User: The target is an EfeO-type cupredoxin-like domain-containing protein from Nitrospira.

Target sequence: MGACRLIGAVGLMIALQVAGTQAADVAQPVPPFVVPMAADGVQRATIILDSYSYTPNHVIVEAGKPVELTLTSVTTITPHNFIIKELSVEQDVSAGKTITIKFTPTQTGTFPIYCDKRLWPLPSHRNKGMEGKFEVK

Starting minibinder: GEPLEGESEEEYRLRIRNMAERSVLSFREDYGVSKKLSKEEIEEFRKEVAEELREAFPGNERFIREFLRFLRYFLRKYFQ

Backbone model:
Amino acid sequence: MGACRLIGAVGLMIALQVAGTQAADVAQPVPPFVVPMAADGVQRATIILDSYSYTPNHVIVEAGKPVELTLTSVTTITPHNFIIKELSVEQDVSAGKTITIKFTPTQTGTFPIYCDKRLWPLPSHRNKGMEGKFEVK
Amino acid sequence: GEPLEGESEEEYRLRIRNMAERSVLSFREDYGVSKKLSKEEIEEFRKEVAEELREAFPGNERFIREFLRFLRYFLRKYFQ
């Protein structure tokens, strides 16, 4: 009759240790997105802009090969942009719009992606978490 | 968002109004002068701003209410 007392306690201890999966939402990093190279040699990816995020927010490409990024904003009215200052990429993406940008990065490194829009007096979108990493290997 | 020391009711309301207008004018620069917004789009945007205002100015219901009222007014003025 008291089987639930110890099995429950042991199960909870096991679930807490196996609930490293439950703790995963606390500590587990999101793996970066490695952009696949298409058969034509172009590295194509889609990045979803929402308030206040890029998805994916860590993108890896190969240097010296063409990149095509399709930027889709899924917001109703809030404007966003996509800035990688070190690569001279600055693209406004109006609410509900899809824009494709093309460039060939030759400089290797990891560069910030961010949105610099804001509704004054509220914090900038970057300060609200709208940032990421663009890695060129 | 709180009233300043010595600020009258009228001065505070004017400051909120000016904040809302400045916000809409900055927003308009992003969209260009020919953009029009439906009443439904304006209300959806106001819902989003309300959530952010409650986070940024928790418990300041008067500021939030007045800012949102002026926000609607200026969105209609500049995007209708």
């Amino acid at each position: 009759m008291g089987a639930c007392r110890l099995i429950g306690a042991v199960g909870l201890m096991i679930a807490l240790q196996v609930a490293g999966t439950q703790a995963a939402d606390v500590a587990q990093p999101v793996p970066p997105f490695v952009v696949p190279m298409a058969a034509d040699g172009v590295q194509r990816a889609t990045i979803i802009l929402d308030s206040y995020s890029y998805t994916p927010n860590h993108v890896i490409v190969e240097a010296g090969k063409p990149v095509e990024l399709t930027l889709t904003s899924v917001t109703t009215i809030t404007p966003h942009n996509f800035i990688i200052k070190e690569l001279s990429v600055e693209q406004d993406v109006s609410a509900g719009k899809t824009i494709t940008i093309k460039f060939t990065p030759t400089q290797t490194g990891t560069f910030p992606i961010y949105c610099d829009k804001r509704l004054w007096p509220l914090p900038s979108h970057r300060n609200k978490g709208m940032e990421g990493k663009f890695e060129v290997k | 968002g709180e009233p300043l020391e010595g600020e009258s009711e009228e001065e505070y309301r004017l400051r909120i109004r000016n904040m809302a207008e400045r916000s809409v004018l900055s927003f308009r620069e992003d969209y260009g002068v020919s953009k029009k917004l439906s009443k439904e789009e304006i209300e959806e945007f106001r819902k989003e701003v309300a959530e952010e205002l409650r986070e940024a100015f928790p418990g300041n219901e008067r500021f939030i209410r007045e800012f949102l009222r002026f926000l609607r007014y200026f969105l209609r003025k500049y995007f209708q």

All structures and binding effects discussed here are computed, not measured.

What does Y31R+F57L do to the binder?

Advisor: Predicted binding is weaker, and the mutant cannot be placed reliably on the target. Binder Y31 originally lies against target I77 and P79 and hydrogen-bonds to the I77 backbone, while F57 only grazes target L122. A flexible, charged arginine may be a poor substitute for that ring, though the two changes cannot be separated.

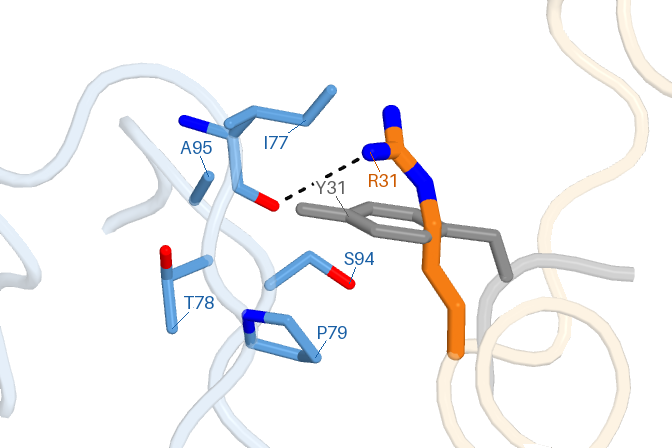
Binder Y31R near target I77, T78 and P79, with the old side chain gray, the new one orange and target residues blue. In every panel, a dashed line is a polar contact in that particular model; some don't hold up in repeat predictions, and the text doesn't count them.

User: How about F45M+L53M?

Advisor: This scores below the starting design, with no dependable binding pose. In the second helix, binder F45 covers target I77 and L119, and L53 brushes L122. Methionine keeps the hydrophobic character, so the loss may reflect shape and rigidity.

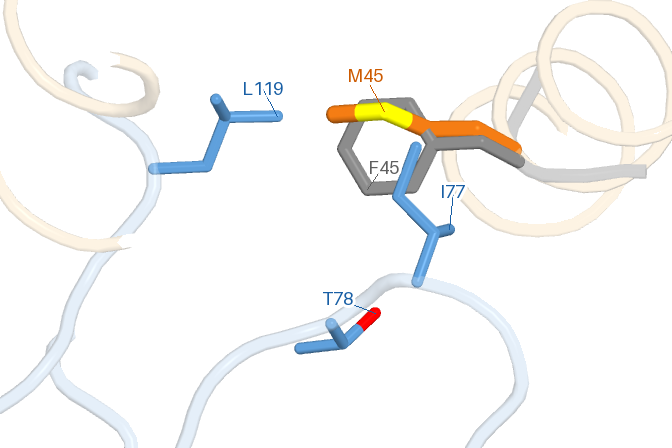
F45M near target I77, T78 and L119, with the mutant laid onto the earlier design's pose.

User: And R22H+S23A+F45N?

Advisor: Predicted binding is reduced, and the pose is uncertain. On the first helix, binder R22 rests against target W120 and S23 hydrogen-bonds to its backbone. Alanine lacks the hydroxyl, histidine has less reach than arginine, and asparagine at 45 offers little to a hydrophobic patch. Any of these could contribute.

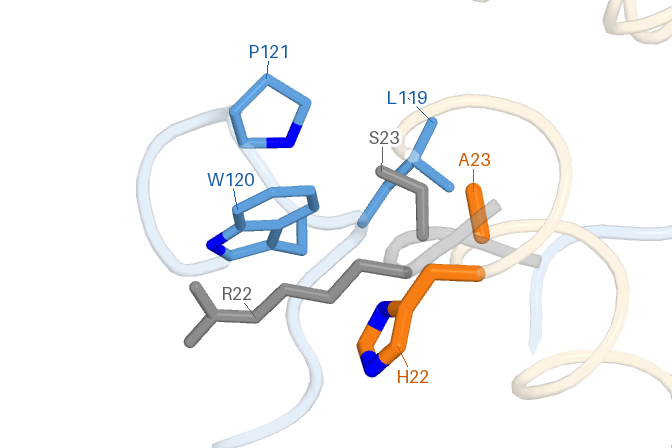
S23A and R22H beside target L119, W120 and P121.

User: What happens with S23A+F27Q+E44D?

Advisor: The calculation disfavors it and settles on no clear pose, so the starting design remains the current lead. The binder again gives up the S23 hydroxyl, along with the F27 ring that meets target I77; E44 only skims target T76. S23A appears in two weaker mutants, but never alone.

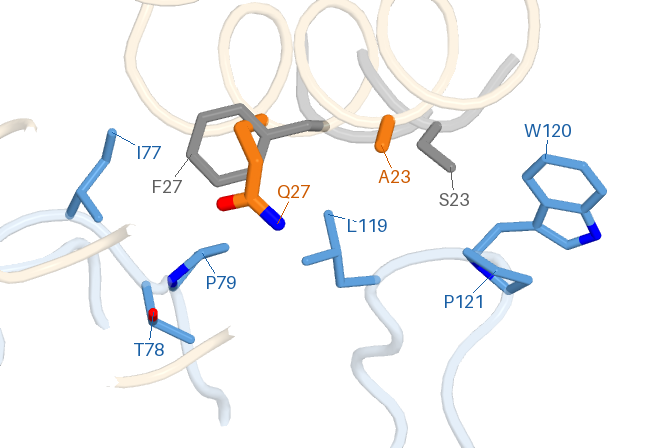
F27Q and S23A with target I77, P79, L119 and W120.

User: What about E40R+F79Y?

Advisor: Predicted binding is much stronger, making this the current lead. Neither binder position, in the second and third helices, holds a steady target contact before or after. Elsewhere, binder S26 now meets target W120 and hydrogen-bonds to its backbone, and Y31 reaches target T78. The effect seems indirect, perhaps through the binder's fold or charge.

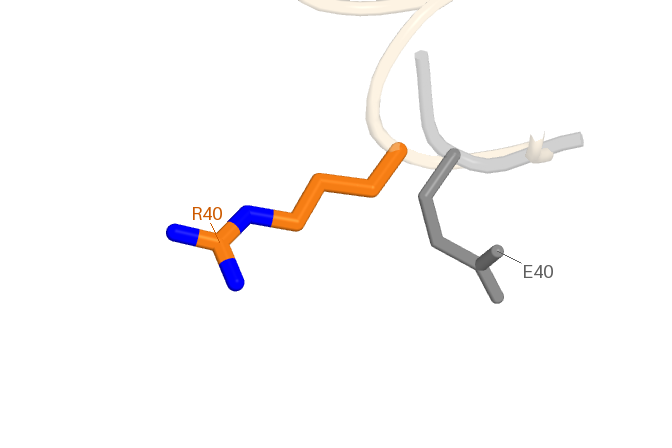
E40R, with no target residue near enough to be drawn.

User: Where does F27A+K35R+L71F land?

Advisor: It scores above the current lead and replaces it. Binder F27 lies against target I77 and L119, whereas alanine only grazes L119; R35 newly brushes T76 and I77, and F71 brushes L119. Binder S23 gains side contact with W120, V33 meets I77, and the Y31 backbone hydrogen-bonds to K117, while the recent S26 and Y31–T78 contacts go. Removing the ring at 27 may let its neighbors settle differently, but no single change can take the credit.

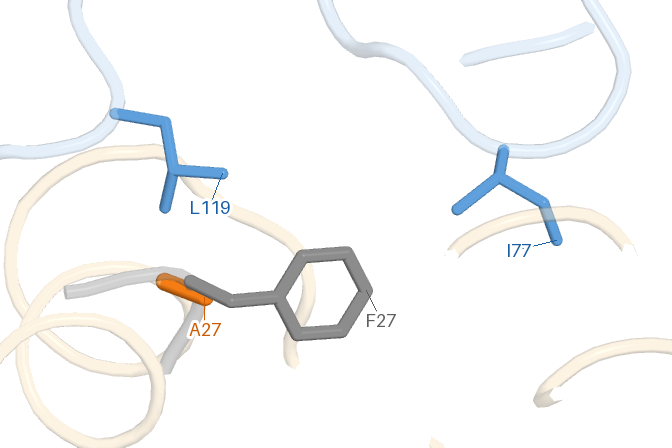
F27A next to target I77 and L119.

User: What does D30H+F67V do?

Advisor: The modelled interaction gets much weaker. Local contacts actually grow: binder H30 hydrogen-bonds to target K117, which D30 only skims, and V67 touches W120 as well as the P121 that F67 meets. However, binder R22 leaves W120, V33 leaves I77, and the Y31 backbone bond to K117 breaks. These losses may outweigh the gains, as may losing a negative charge near the lysine.

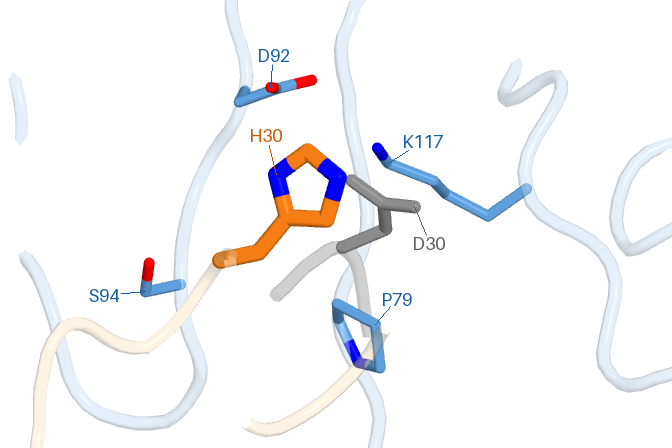
D30H near target P79, D92, S94 and K117, with the old binder laid onto the new pose.

User: And R22E+F71L?

Advisor: Predicted binding is sharply reduced. Binder R22 lies against target W120, but glutamate makes no lasting contact, and S23 loses its side contact with W120 too. An indole ring generally suits a long, positive neighbor better than a carboxylate. The return to leucine at 71 also removes a light touch on target L119 and may share the blame.

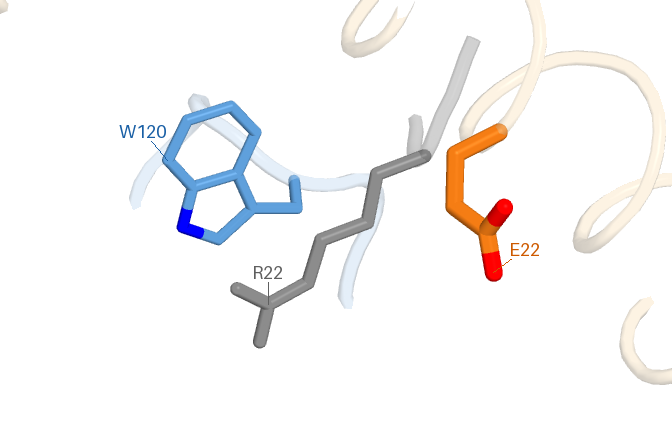
R22E beside target W120.

User: How does R22Y+S26L+Y31R fare?

Advisor: It scores far below the current lead, and its placement is unreliable. In the lead, binder Y31 nestles among target P79, K117, R118, L119 and H125, hydrogen-bonding to H125. Arginine probably fits poorly there, especially near two basic residues. The new side chains at 22 and 26 could also disturb the fit around target W120.

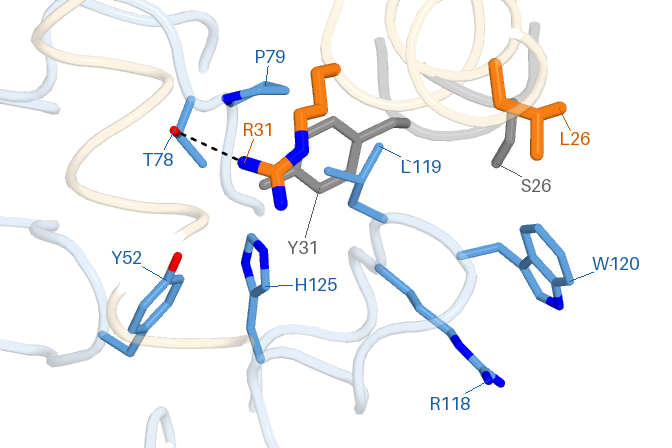
Y31R and S26L with target P79, R118, L119, W120 and H125.

User: What about R22M+E48Q?

Advisor: Predicted binding is weaker. Binder M22 keeps arginine's contact with target W120, though without its charge. In the second helix, E48 hydrogen-bonds to target T78, while glutamine only skirts Y52 and T78. Either the missing charge or the missing bond could matter.

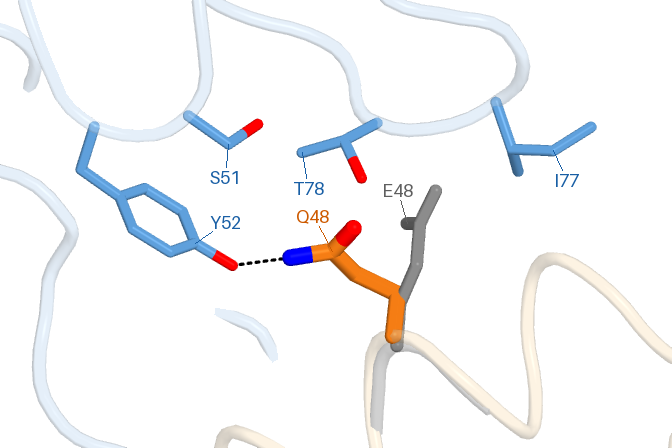
E48Q near target S51, Y52, I77 and T78.

User: And S23Q+V49L+F67A?

Advisor: The calculation strongly disfavors it and finds no trustworthy pose. Binder S23 sits close against target W120, bonding to its backbone, so glutamine may be too long. Leucine adds bulk where V49 grazes target L119 and L122, and alanine removes the ring that meets P121. Their separate effects are unknown.

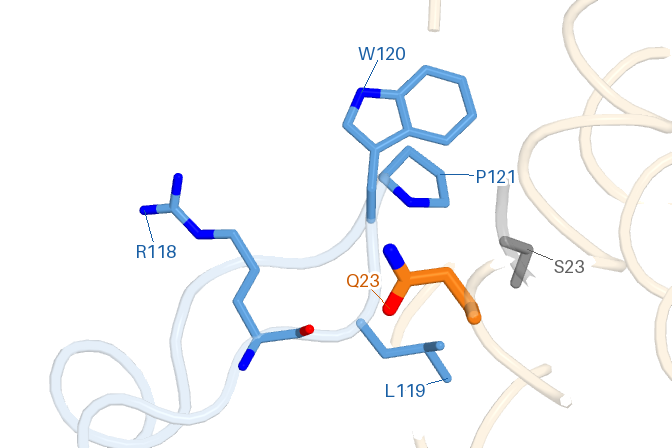
S23Q beside target R118, L119, W120 and P121.

User: What comes of R22T+E41Y+F67L?

Advisor: Predicted binding is greatly reduced. Binder T22 still touches target W120, and Y41 meets I77 as E41 does, but L67 loses phenylalanine's contact with P121. Binder Y31 also slips from K117, and V33 from I77. Merely touching W120 seems insufficient, and the smaller residue at 67 may loosen the fit.

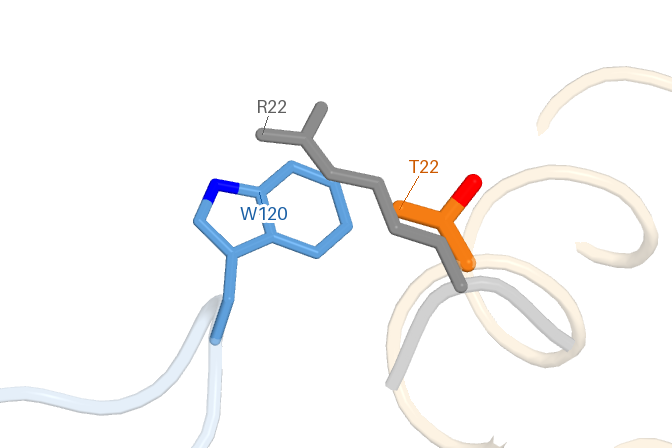
R22T next to target W120.

User: How about D30R+G32A?

Advisor: The modelled interaction becomes far weaker. Arginine at binder position 30 only skims target K117, as aspartate does, but brings like charges together. Alanine loses the slight contact G32 has with target P79 and may restrict the loop after the first helix. Consistent with a shifted loop, binder V33 leaves I77 and P79, and the Y31 backbone bond to K117 disappears.

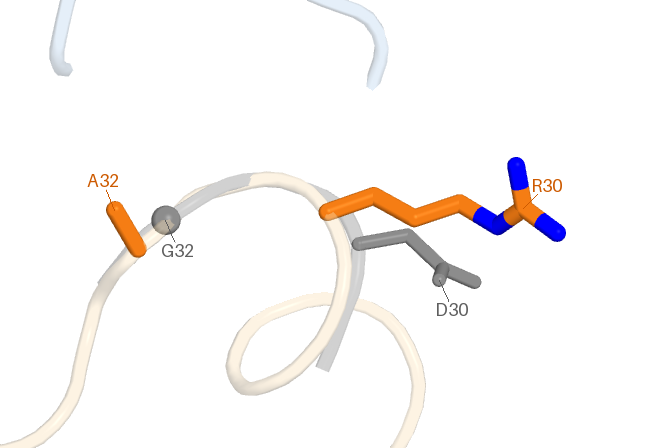
D30R and G32A, with the old binder laid onto the new pose and no target residue close enough to show.

User: What does Y31M+F67I give?

Advisor: It scores below the current lead. Binder M31 stays against target P79, R118 and L119 but loses tyrosine's contact and hydrogen bond with H125. I67 no longer holds P121, F45 leaves L119, and L53 leaves L122. New contacts, including S26 with the W120 backbone, apparently do not make up for these losses.

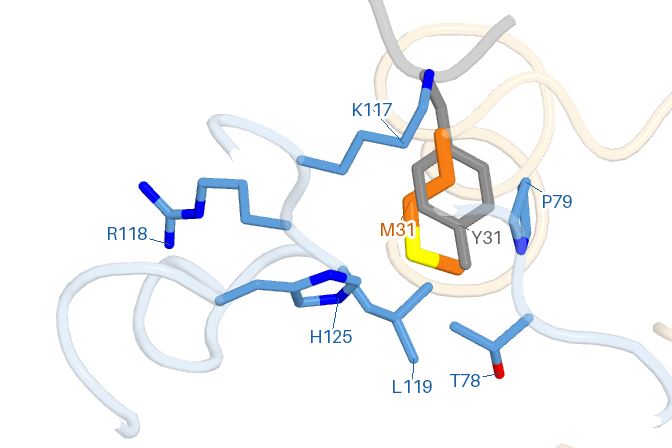
Y31M among target T78, P79, K117, R118, L119 and H125.

User: And Y31F+L53N?

Advisor: Predicted binding is reduced. Binder F31 keeps tyrosine's neighbors and adds target T78, but has no hydroxyl to bond with H125. Polar N53 only brushes target L122, which leucine lies against. Both are plausible costs, so the hydroxyl's own worth stays uncertain.

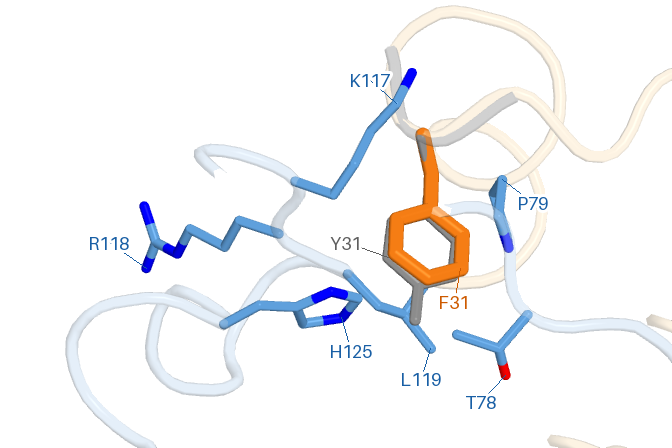
Y31F with target T78, P79, K117, R118, L119 and H125.

User: What happens with V33I+Y78E?

Advisor: Predicted binding is improved, and this becomes the current lead. The changed sites do not explain it: binder I33 only grazes target I77, where valine meets both I77 and P79, and binder position 78 has no steady contact either way. Elsewhere, binder S26 regains W120 and its backbone bond, and Y31 trades its backbone bond to K117 for contact with T78. A small repositioning may be responsible.

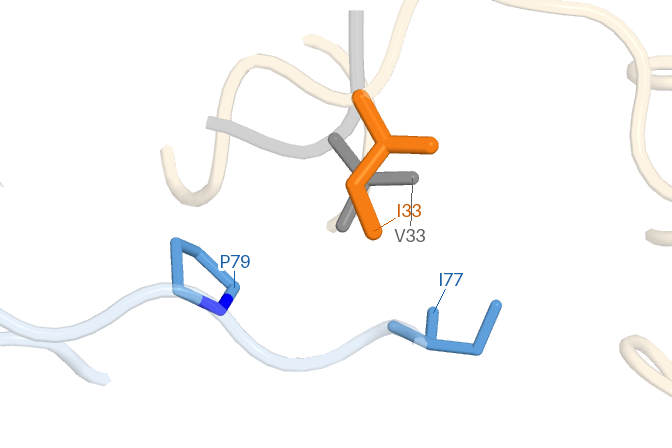
V33I near target I77 and P79.

User: What about E48Q+E52D+F71W?

Advisor: Predicted binding is essentially unchanged, so the current lead stays. Binder Q48 gives up glutamate's hydrogen bonds to target S51, Y52 and T78. Binder D52 keeps the bond to target Y52 and the contact with L122, and forms a salt bridge with K128, while W71, like F71, just brushes L119. The salt bridge may offset the lost bonds, or those bonds may matter little.

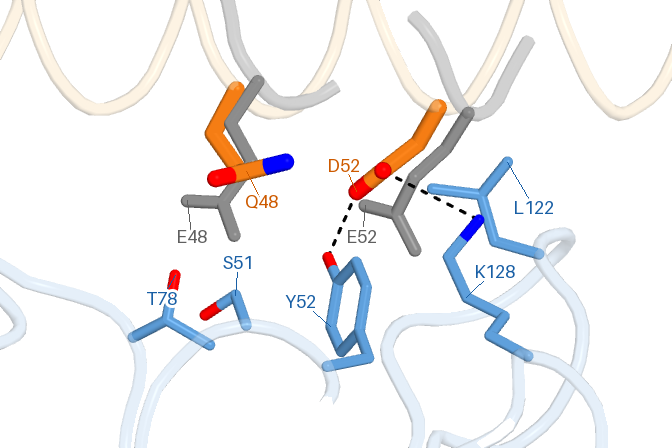
E52D and E48Q with target S51, Y52, T78, L122 and K128.

User: And D30Y+E52W?

Advisor: This mutant is heavily disfavored by the calculation. Binder W52 spreads onto target P123 and H125 but loses glutamate's hydrogen bond to target Y52, and Y30 merely skims K117. Binder S26 also leaves W120. Both changes remove an acid near a target lysine, which the added aromatic surface apparently cannot replace.

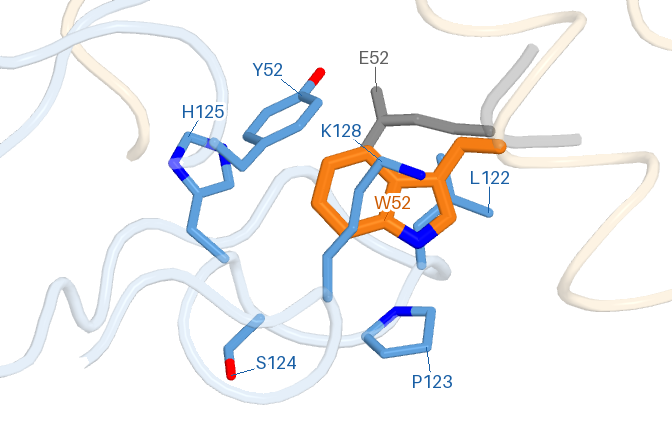
E52W among target Y52, L122, P123, H125 and K128.

User: Which design is best overall?

Advisor: The one carrying F27A+V33I+K35R+E40R+L71F+Y78E+F79Y. Its predicted binding is much stronger than the starting design's, and its interface is modelled with confidence.

Final sequence: GEPLEGESEEEYRLRIRNMAERSVLSAREDYGISRKLSKREIEEFRKEVAEELREAFPGNERFIREFLRFFRYFLRKEYQ

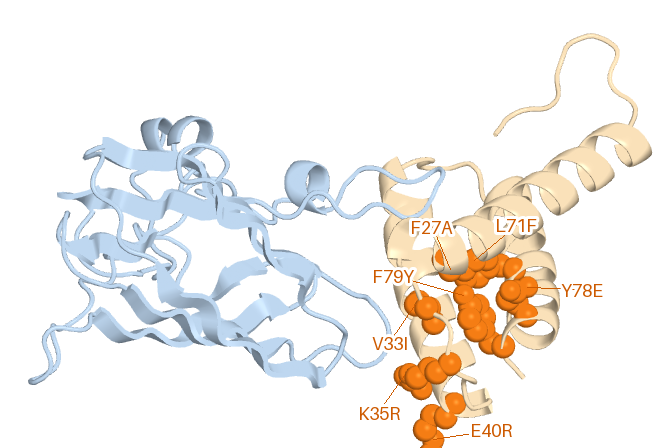
The whole final complex, with the target pale blue, the binder pale orange and side chains that differ from the start as orange spheres.

User: What does this target want from a binder?

Advisor: The predictions favor a close fit around the target loop from K117 to L122 and the nearby I77 to P79. At target W120, that means binder M19, a long, positive R22, and small serines at 23 and 26 that bond to the backbone. Binder position 31 is best served by tyrosine, whose ring sits among target T78, P79 and K117 to L119 while it hydrogen-bonds to H125. Hydrophobic binder residues cover the rest: F45 on I77 and L119, L53 on L122, and F67 on P121. Position 27 needs no ring.

At the polar edge, the predictions favor acids: binder D30 near target K117, glutamate or aspartate at 52 by target Y52 and K128, and E55 paired with K128. Binder E48 bonds to target S51, Y52 and T78, though glutamine is tolerated in one combination.

The mutants disfavored by the calculation replace R22, S23, Y31 or F45, shrink F67, or remove the acid at 30 or 52, so these are the changes to avoid. Every mutant combines changes, which makes each preference an inference. Extra contact alone is a poor guide, and positions away from the interface deserve attention, since the largest predicted gain comes from a pair with no steady target contact.